# Fitting a nanobody to a DinB family protein

This site on a DinB family protein from Alphaproteobacteria posed a mixed chemical problem. Its helices and loops placed greasy side chains beside charged ones, so a binder had to cover hydrophobic surface without cutting charges off from water or a polar partner. All structures and binding outcomes here were computer predictions, not measurements.

Target sequence: MKAYMRMMAGYNHWANTRLLEDCTGLSDEEYHRNLAAYYRSIHGTLDHLLLADMIWLVRLYGEGEAFDTFDMTLTEDLASLKAERDILDARLIAYIDQVTEGELLQPIRYRTILNPVVIQQPIGAALVHVFNHQTHHRGQVHAFLTMLGRKPRALDLIHFQRESGLGMAA

Starting nanobody: QVQLVESGGGLVQPGGSLRLSCAASGFTFSDHFMTWVRQAPGKGPEWIAVIFRGGFSYRTDSTKGRFTISRDNAKNTLYLQMTSLKPEDTALYYCAKLIPGSFAIDYRGPGTQVTVSS

In silico complex, binder last:
Amino acid sequence: MKAYMRMMAGYNHWANTRLLEDCTGLSDEEYHRNLAAYYRSIHGTLDHLLLADMIWLVRLYGEGEAFDTFDMTLTEDLASLKAERDILDARLIAYIDQVTEGELLQPIRYRTILNPVVIQQPIGAALVHVFNHQTHHRGQVHAFLTMLGRKPRALDLIHFQRESGLGMAA
Amino acid sequence: QVQLVESGGGLVQPGGSLRLSCAASGFTFSDHFMTWVRQAPGKGPEWIAVIFRGGFSYRTDSTKGRFTISRDNAKNTLYLQMTSLKPEDTALYYCAKLIPGSFAIDYRGPGTQVTVSS
């Protein structure tokens, strides 16, 4: 289990780096343009990913008291977003480097904000959600870039696997 | 040696205003998310507002727009402008720096008391 989590953390950072580099050609207006998407814009979608990951990292690290809401804007522009994204990717990699196979089977407990119930699930399953959620929204942004006339690079996991050797047979 | 020192609290009448200040030292202030939290006697901590590195901020609905968080990175100072104060705003107000990449508190100050009564 841990080996696949390391692969997904490496992939996550690799994909974020590529996608954000491919956003650098956008004007400020294009980056913030309301595309009628679920989180409105490229900015809104990427900012949502930061917020979601910060909330999950508080839970995973057991950081105690935290300001916890899903309805806020964290960053003003792409440069600020990239700086925050790099910090979160590094924290996620560091968490997975420390976690044991046994700990991945252990429960994590947290409260939801909108409907304050206690949720309990294995840490490994929570990490799968974190990576799946990232891939879901990166796919949206990749599509938005093509709709704006850009040619973003492929983000397929298999490209990362072949390049890095992670997830490949010995 | 992270230090956060709040000031500007005191006794004020209902409807009054106060400006709280938080002097920061021992870390690169401009690189950190900062927050104001209040705690009334016998109650748990209540998050008021957070301000991000780029100056964007979020505040809770509980203050209904009466409180504004701001920062001056050149002076390493965090502010809370409070207006239309009510007796229920009586609390210990403290500032805190957040863990980089997190909404969790890394360090908090000792706080400044705000008392709203006639």
């Amino acid at each position: 289990m841990k080996a696949y989590m390391r692969m997904m953390a490496g992939y996550n950072h690799w994909a974020n780096t590529r996608l954000l580099e491919d956003c650098t050609g956008l004007s400020d207006e294009e980056y913030h343009r309301n595309l009628a998407a679920y989180y409105r814009s490229i900015h809104g979608t990427l900012d949502h990913l930061l917020l979601a990951d910060m909330i999950w990292l508080v839970r995973l690290y057991g950081e105690g008291e935290a300001f916890d809401t899903f309805d806020m804007t964290l960053t003003e522009d792409l440069a600020s977003l990239k700086a925050e994204r790099d910090i979160l990717d590094a924290r996620l990699i560091a968490y997975i480097d420390q976690v044991t196979e046994g700990e991945l089977l252990q429960p994590i407990r947290y409260r939801t904000i909108l409907n304050p119930v206690v949720i309990q699930q294995p840490i490994g399953a929570a990490l799968v959600h974190v990576f799946n959620h990232q891939t879901h929204h990166r796919g949206q942004v990749h599509a938005f870039l093509t709709m704006l006339g850009r040619k973003p690079r492929a983000l397929d996991l298999i490209h990362f696997q072949r390049e890095s050797g992670l997830g490949m047979a010995a | 040696q992270v230090q956060l020192v709040e000031s500007g609290g005191g006794l004020v009448q209902p409807g009054g205003s106060l400006r709280l200040s938080c002097a920061a030292s021992g870390f690169t202030f401009s690189d950190h998310f900062m927050t104001w939290v209040r705690q009334a006697p016998g109650k748990g901590p209540e998050w008021i507002a957070v301000i991000f590195r780029g100056g964007f901020s979020y505040r809770t609905d509980s203050t209904k727009g009466r409180f504004t968080i701001s920062r001056d990175n050149a002076k390493n100072t965090l502010y809370l402008q409070m207006t239309s104060l009510k007796p229920e705003d009586t609390a210990l107000y403290y500032c805190a720096k957040l863990i980089p990449g997190s909404f969790a508190i890394d360090y908090r100050g000792p706080g400044t008391q705000v008392t709203v009564s006639s």

Residues are numbered sequentially along each chain, not by an antibody scheme. Every mutation was in the nanobody, in its framework or binding loops (CDRs). Each mutant was built on and compared with the baseline, the best design so far.

## 1. Phe33Arg

Phe33 in CDR1 rested against target Met54 and Glu84. Phe33Arg was predicted to leave the nanobody binding less tightly, and was dropped. No reliable pose emerged. Arginine could in principle pair with Glu84, but its charge may have suited the greasy Met54 poorly.

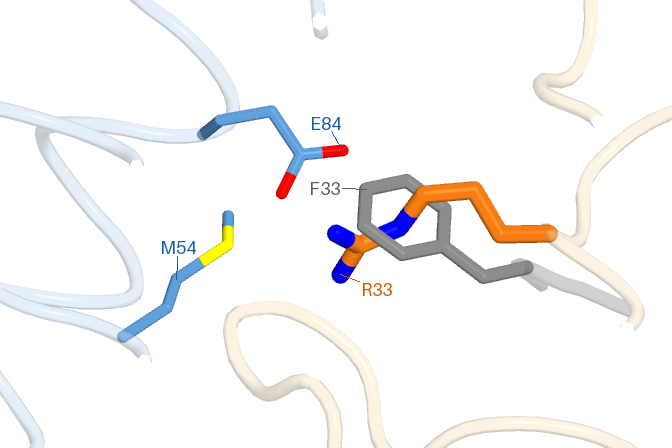
Phe33Arg beside target Met54 and Glu84, with the old side chain gray, the new one orange and target residues blue. In every panel, a dashed line is a polar contact in that particular model; the text follows the consensus of the predictions, so the two can differ.

## 2. Tyr58Phe

Tyr58 in CDR2 lay across target Phe67, Thr69 and Met72. The predicted effect of Tyr58Phe was weaker binding, so tyrosine stayed. The mutant could not be placed with confidence. Only the hydroxyl had been removed, suggesting that it mattered, although the contacts did not reveal why.

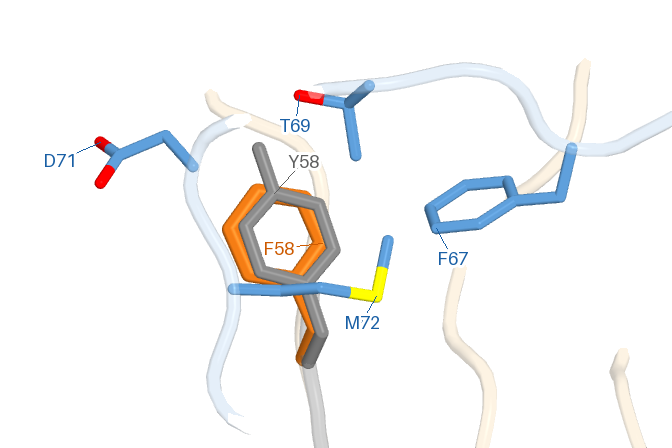
Tyr58Phe laid onto the baseline's pose, with target Phe67, Thr69, Asp71 and Met72.

## 3. Val50Met/Ala104Asn

Val50 in CDR2 touched target Phe67, and Ala104 in CDR3 touched target Glu63. The pair's computed effect on binding was strongly unfavorable, and neither was kept. The pose was uncertain. Both side chains grew, so crowding was plausible, but neither could be blamed alone.

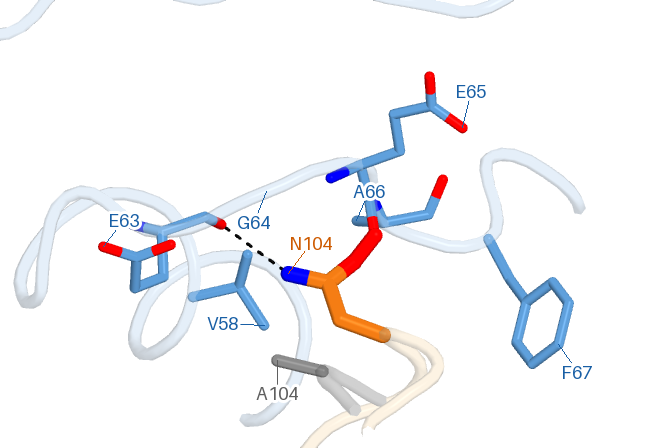
Ala104Asn with target Val58 and the stretch from Glu63 to Phe67.

## 4. Phe56Ser/Phe103Leu

Phe56 in CDR2 met target Thr73, Thr75 and Glu76, while Phe103 in CDR3 reached among target Leu51, Met54, Ile55, Phe67, Met72 and Leu74. The pair was predicted to make binding much tighter, and this mutant became the baseline.

Ser56 hydrogen-bonded to the target backbone at Thr73 and Leu74 and touched Glu76, while Leu103 rested on Met54 and Met72. Serine may have suited the loop's polar backbone, and leucine may have fitted the hydrophobic patch more easily, but their contributions were not separated.

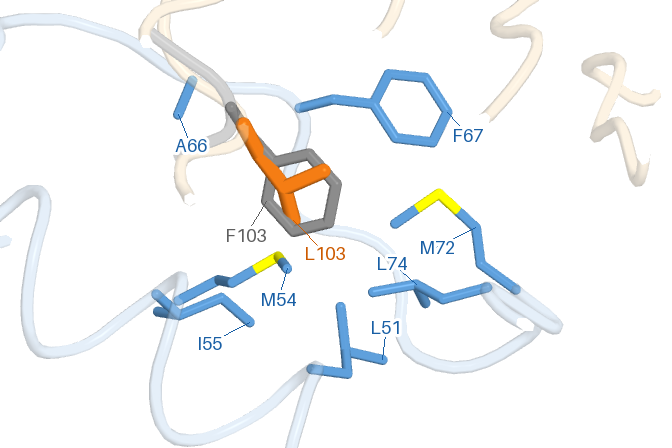
Phe103Leu among target Leu51, Met54, Ile55, Phe67, Met72 and Leu74.

## 5. Tyr58Thr

The nanobody's Tyr58 now spanned target Phe67, Thr69, Asp71 and Met72. The expected effect of Tyr58Thr was weaker binding, and the baseline stood. Thr58 touched only target Phe70 and Met72, probably being too short to cover the loop as the ring had.

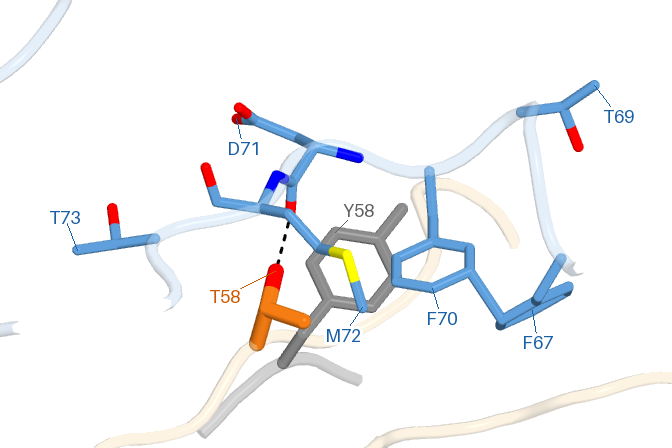
Tyr58Thr beside target Phe67, Thr69, Phe70, Asp71 and Met72.

## 6. Phe33His

Phe33 in CDR1 still leaned on target Met54 and Glu84. The modelled effect of Phe33His on binding was favorable, and it joined the baseline. His33 hydrogen-bonded to Glu84, and framework Trp47 regained contact with target Ala66. Histidine likely helped by offering the carboxylate a polar partner while remaining a compact, flat ring.

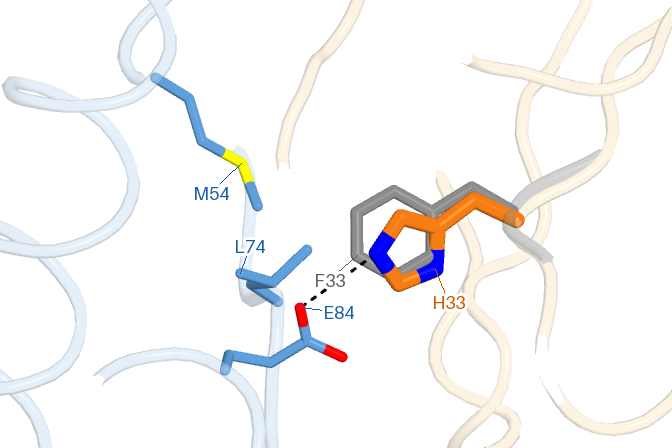
Phe33His with target Met54, Leu74 and Glu84.

## 7. His33Trp/Leu103Phe

The nanobody's His33 bonded to target Glu84, and its Leu103 touched target Met54, Phe67 and Met72. The pair was predicted to loosen binding greatly and was discarded.

Trp33 kept a hydrogen bond to Glu84 and touched Met54, and Phe103 additionally reached target Leu51 and Leu74. However, nanobody Tyr58 lost target Phe67 and Asp71. The added bulk may have displaced neighboring packing, outweighing the local gains.

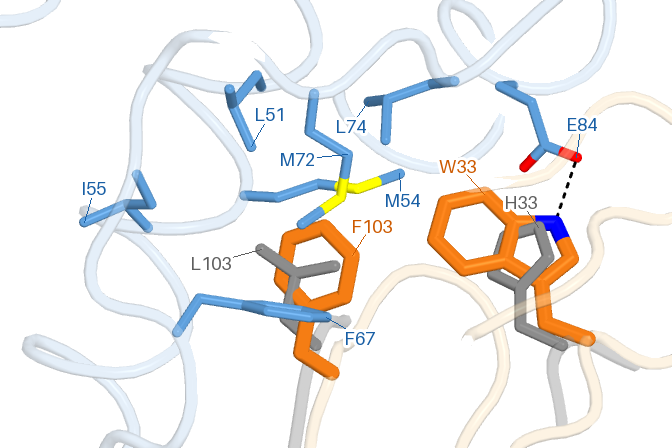
His33Trp/Leu103Phe with target Leu51, Met54, Phe67, Met72, Leu74 and Glu84.

## 8. Phe52Leu

Phe52 in CDR2 covered target Met72 and Leu74. The predicted effect of Phe52Leu was much weaker binding, so phenylalanine stayed. Leu52 held only Leu74, and framework Trp47 lost target Ala66. The broad ring apparently bridged the two hydrophobic side chains in a way leucine could not.

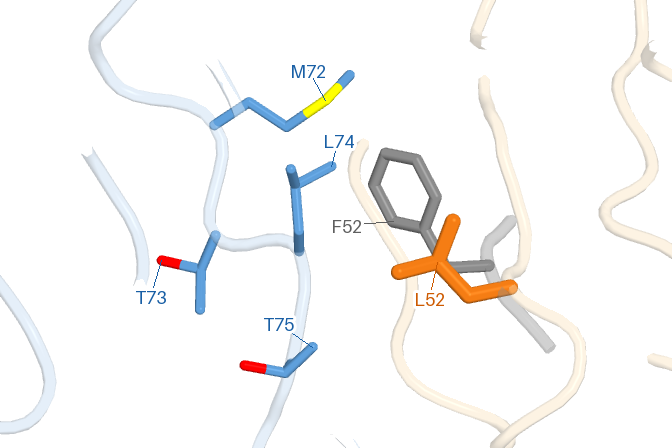
Phe52Leu beside target Met72, Thr73, Leu74 and Thr75.

## 9. Gly101Glu

Gly101 in CDR3 hydrogen-bonded through its backbone to target Arg91. The computed effect of Gly101Glu was strongly unfavorable, and it was dropped. No dependable pose resulted. Despite the nearby positive charge, the position may have lacked room for a side chain or needed glycine's backbone freedom.

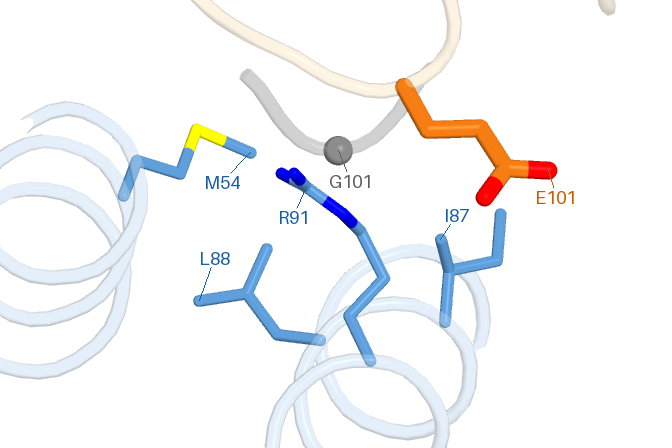
Gly101Glu near target Met54, Ile87, Leu88 and Arg91.

## 10. Gly101Tyr/Ser102Tyr

In CDR3, Gly101 bonded to target Arg91 and Ser102 to target Glu63. This mutant was expected to bind far less tightly and was set aside.

Tyr101 only grazed Arg91. Tyr102 bonded to the backbone of target Leu57 and lay against Leu57, Val58, Tyr61 and Arg91. The nanobody shifted, gaining contacts elsewhere while its Tyr58 lost target Phe67 and Thr69. The original pose probably could not accommodate both rings.

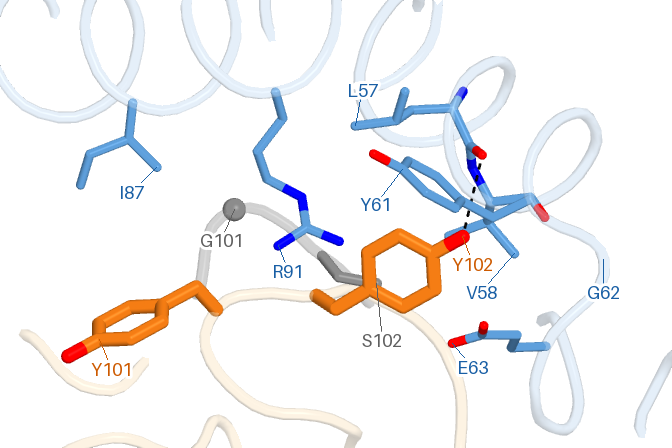
Gly101Tyr/Ser102Tyr with target Leu57, Val58, Tyr61, Glu63 and Arg91.

## 11. Tyr58Ile/Ile99Val

Tyr58 in CDR2 covered target Phe67, Thr69, Asp71 and Met72, and Ile99 in CDR3 touched target Glu63. The modelled effect was much weaker binding, and the baseline held. No trustworthy pose was obtained. Losing tyrosine had hurt before and likely contributed, while the part played by Val99 remained unknown.

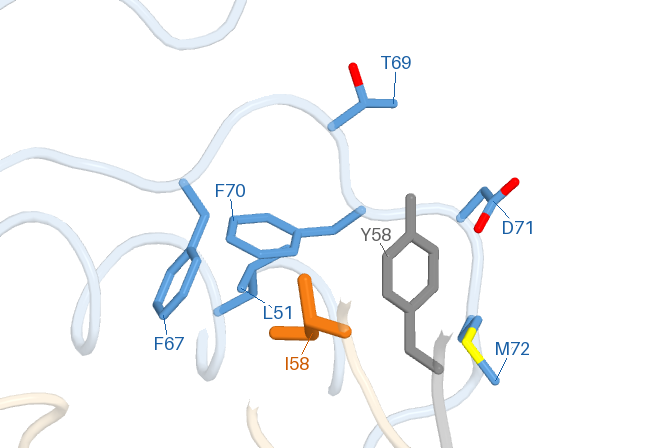
Tyr58Ile near target Phe67, Thr69, Asp71 and Met72.

## 12. Arg53Ser

Arg53 in CDR2 formed a salt bridge with target Glu84. The predicted effect of Arg53Ser on binding was roughly neutral, and arginine was retained. Ser53 scarcely reached Glu84. The bridge apparently added little, perhaps because nanobody His33 already partnered that carboxylate.

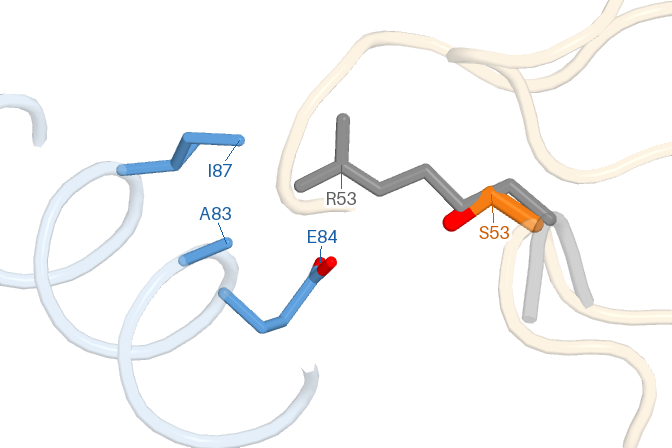
Arg53Ser beside target Ala83, Glu84 and Ile87.

## 13. Gly101Tyr

The nanobody's Gly101, whose backbone bonded to target Arg91, was changed to tyrosine with Ser102 left intact. Binding was predicted to become far looser, so glycine stayed.

Tyr101 kept the backbone bond and touched target Ile87, and nanobody Ser56 gained a bond to the backbone of target Leu74. Yet nanobody Trp47, Phe52 and Tyr58 lost target Ala66, Met72 and Phe67, respectively. Making room for the ring seemingly disturbed distant packing.

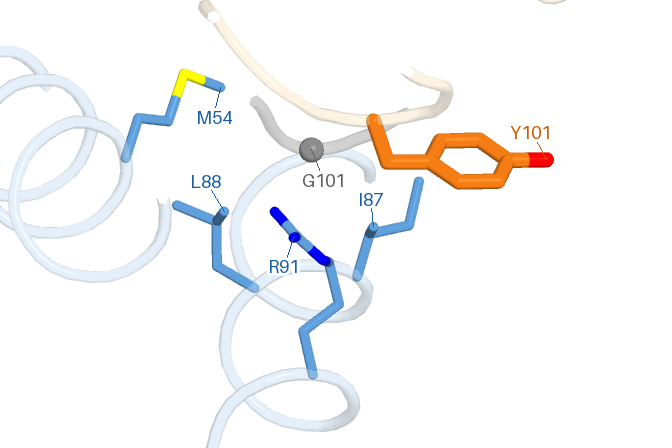
Gly101Tyr near target Met54, Ile87, Leu88 and Arg91.

## 14. Ala104Thr

Ala104 in CDR3 sat against target Glu63. The expected effect of Ala104Thr was much weaker binding, and it was rejected. Thr104 kept that contact and added a hydrogen bond to Glu63, so the contacts did not explain the loss. A branched side chain may have strained the loop.

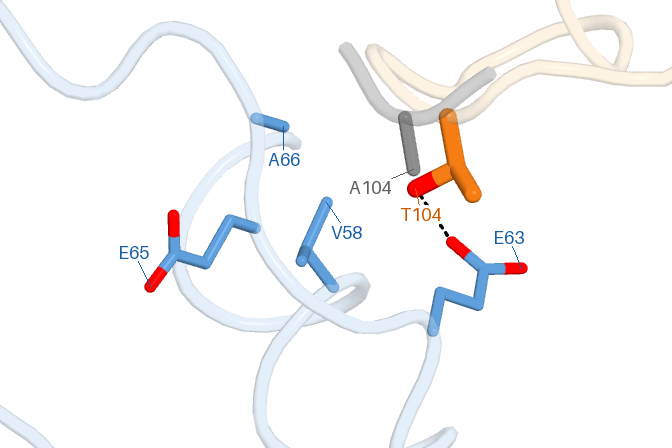
Ala104Thr with target Val58, Glu63, Glu65 and Ala66.

## 15. Ile99Leu/Gly101Asn

In CDR3, Ile99 touched target Glu63 and Gly101 bonded to target Arg91. The pair's computed effect on binding was unfavorable, and neither was kept.

Both interactions survived, Asn101 reached target Ile87, and nanobody Ser56 gained contact with target Leu74. Nanobody Leu103, however, lost target Met72. This fitted a preference for glycine at 101, though Leu99 could have contributed.

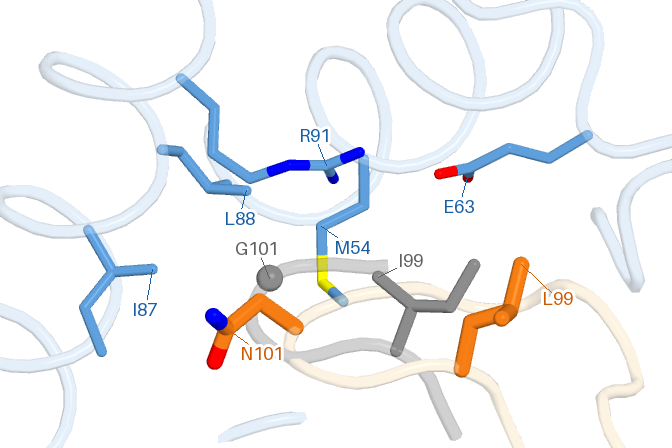
Ile99Leu/Gly101Asn with target Met54, Glu63, Ile87 and Arg91.

## 16. Val50Thr/Tyr58Ala

In CDR2, Val50 and Tyr58 both touched target Phe67, with Tyr58 also covering Thr69, Asp71 and Met72. The mutant was predicted to bind less tightly, and the baseline remained.

Thr50 made no lasting contact, and Ala58 kept only Met72. Nanobody Trp47 traded target Ala66 for Thr69, and nanobody Ile105 engaged target Glu65 and Phe67. These gains apparently did not repay the lost packing.

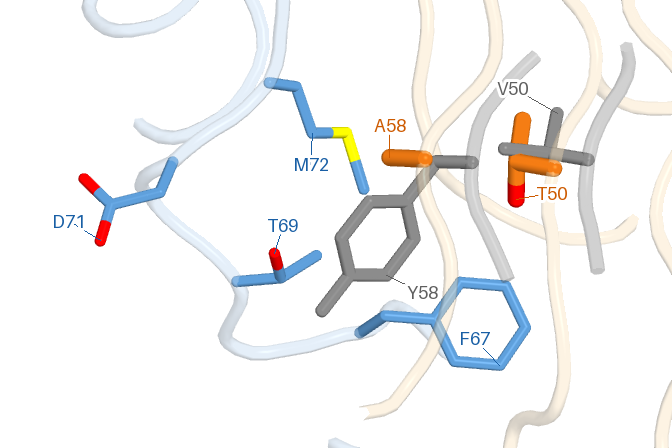
Val50Thr/Tyr58Ala beside target Phe67, Thr69, Asp71 and Met72.

## What this target wants from a binder

The best design carried Phe33His/Phe56Ser/Phe103Leu. It was predicted to bind far better than the starting nanobody, with moderate confidence in its modelled interface.

Final sequence: QVQLVESGGGLVQPGGSLRLSCAASGFTFSDHHMTWVRQAPGKGPEWIAVIFRGGSSYRTDSTKGRFTISRDNAKNTLYLQMTSLKPEDTALYYCAKLIPGSLAIDYRGPGTQVTVSS

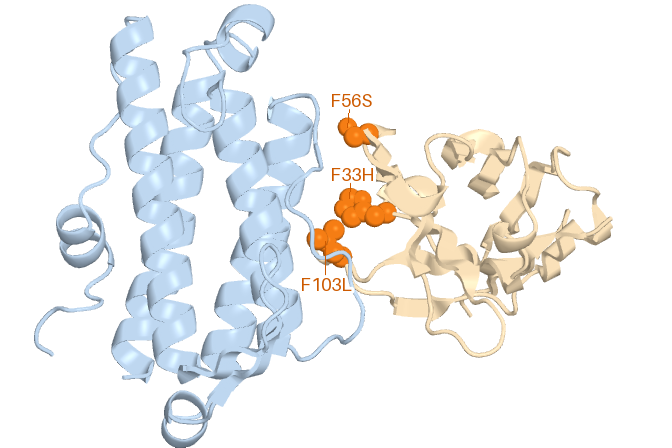
The final complex, with the target pale blue, the nanobody pale orange and the Phe33His/Phe56Ser/Phe103Leu side chains as orange spheres.

The predictions favored a hydrophobic center over target Met54, Phe67, Met72 and Leu74, built from nanobody Phe52, Tyr58 and Leu103 and supported by Trp47, Val50 and Thr60. Phenylalanine outdid leucine at 52, and tyrosine outdid every replacement at 58. Around that center they favored compact polar residues: His33 facing target Glu84, and Ser56, which in the final model bonded to target Glu76. Ser56 and Leu103 earned their places only as a pair, while the Arg53 salt bridge appeared dispensable.

In CDR3, the predictions favored glycine at 101 against target Arg91 and alanine at 104 against target Glu63. They argued against enlarging those residues, trimming the rings at 52 and 58, or placing arginine at 33. A new contact was a poor guide to predicted binding when it came with lost packing elsewhere.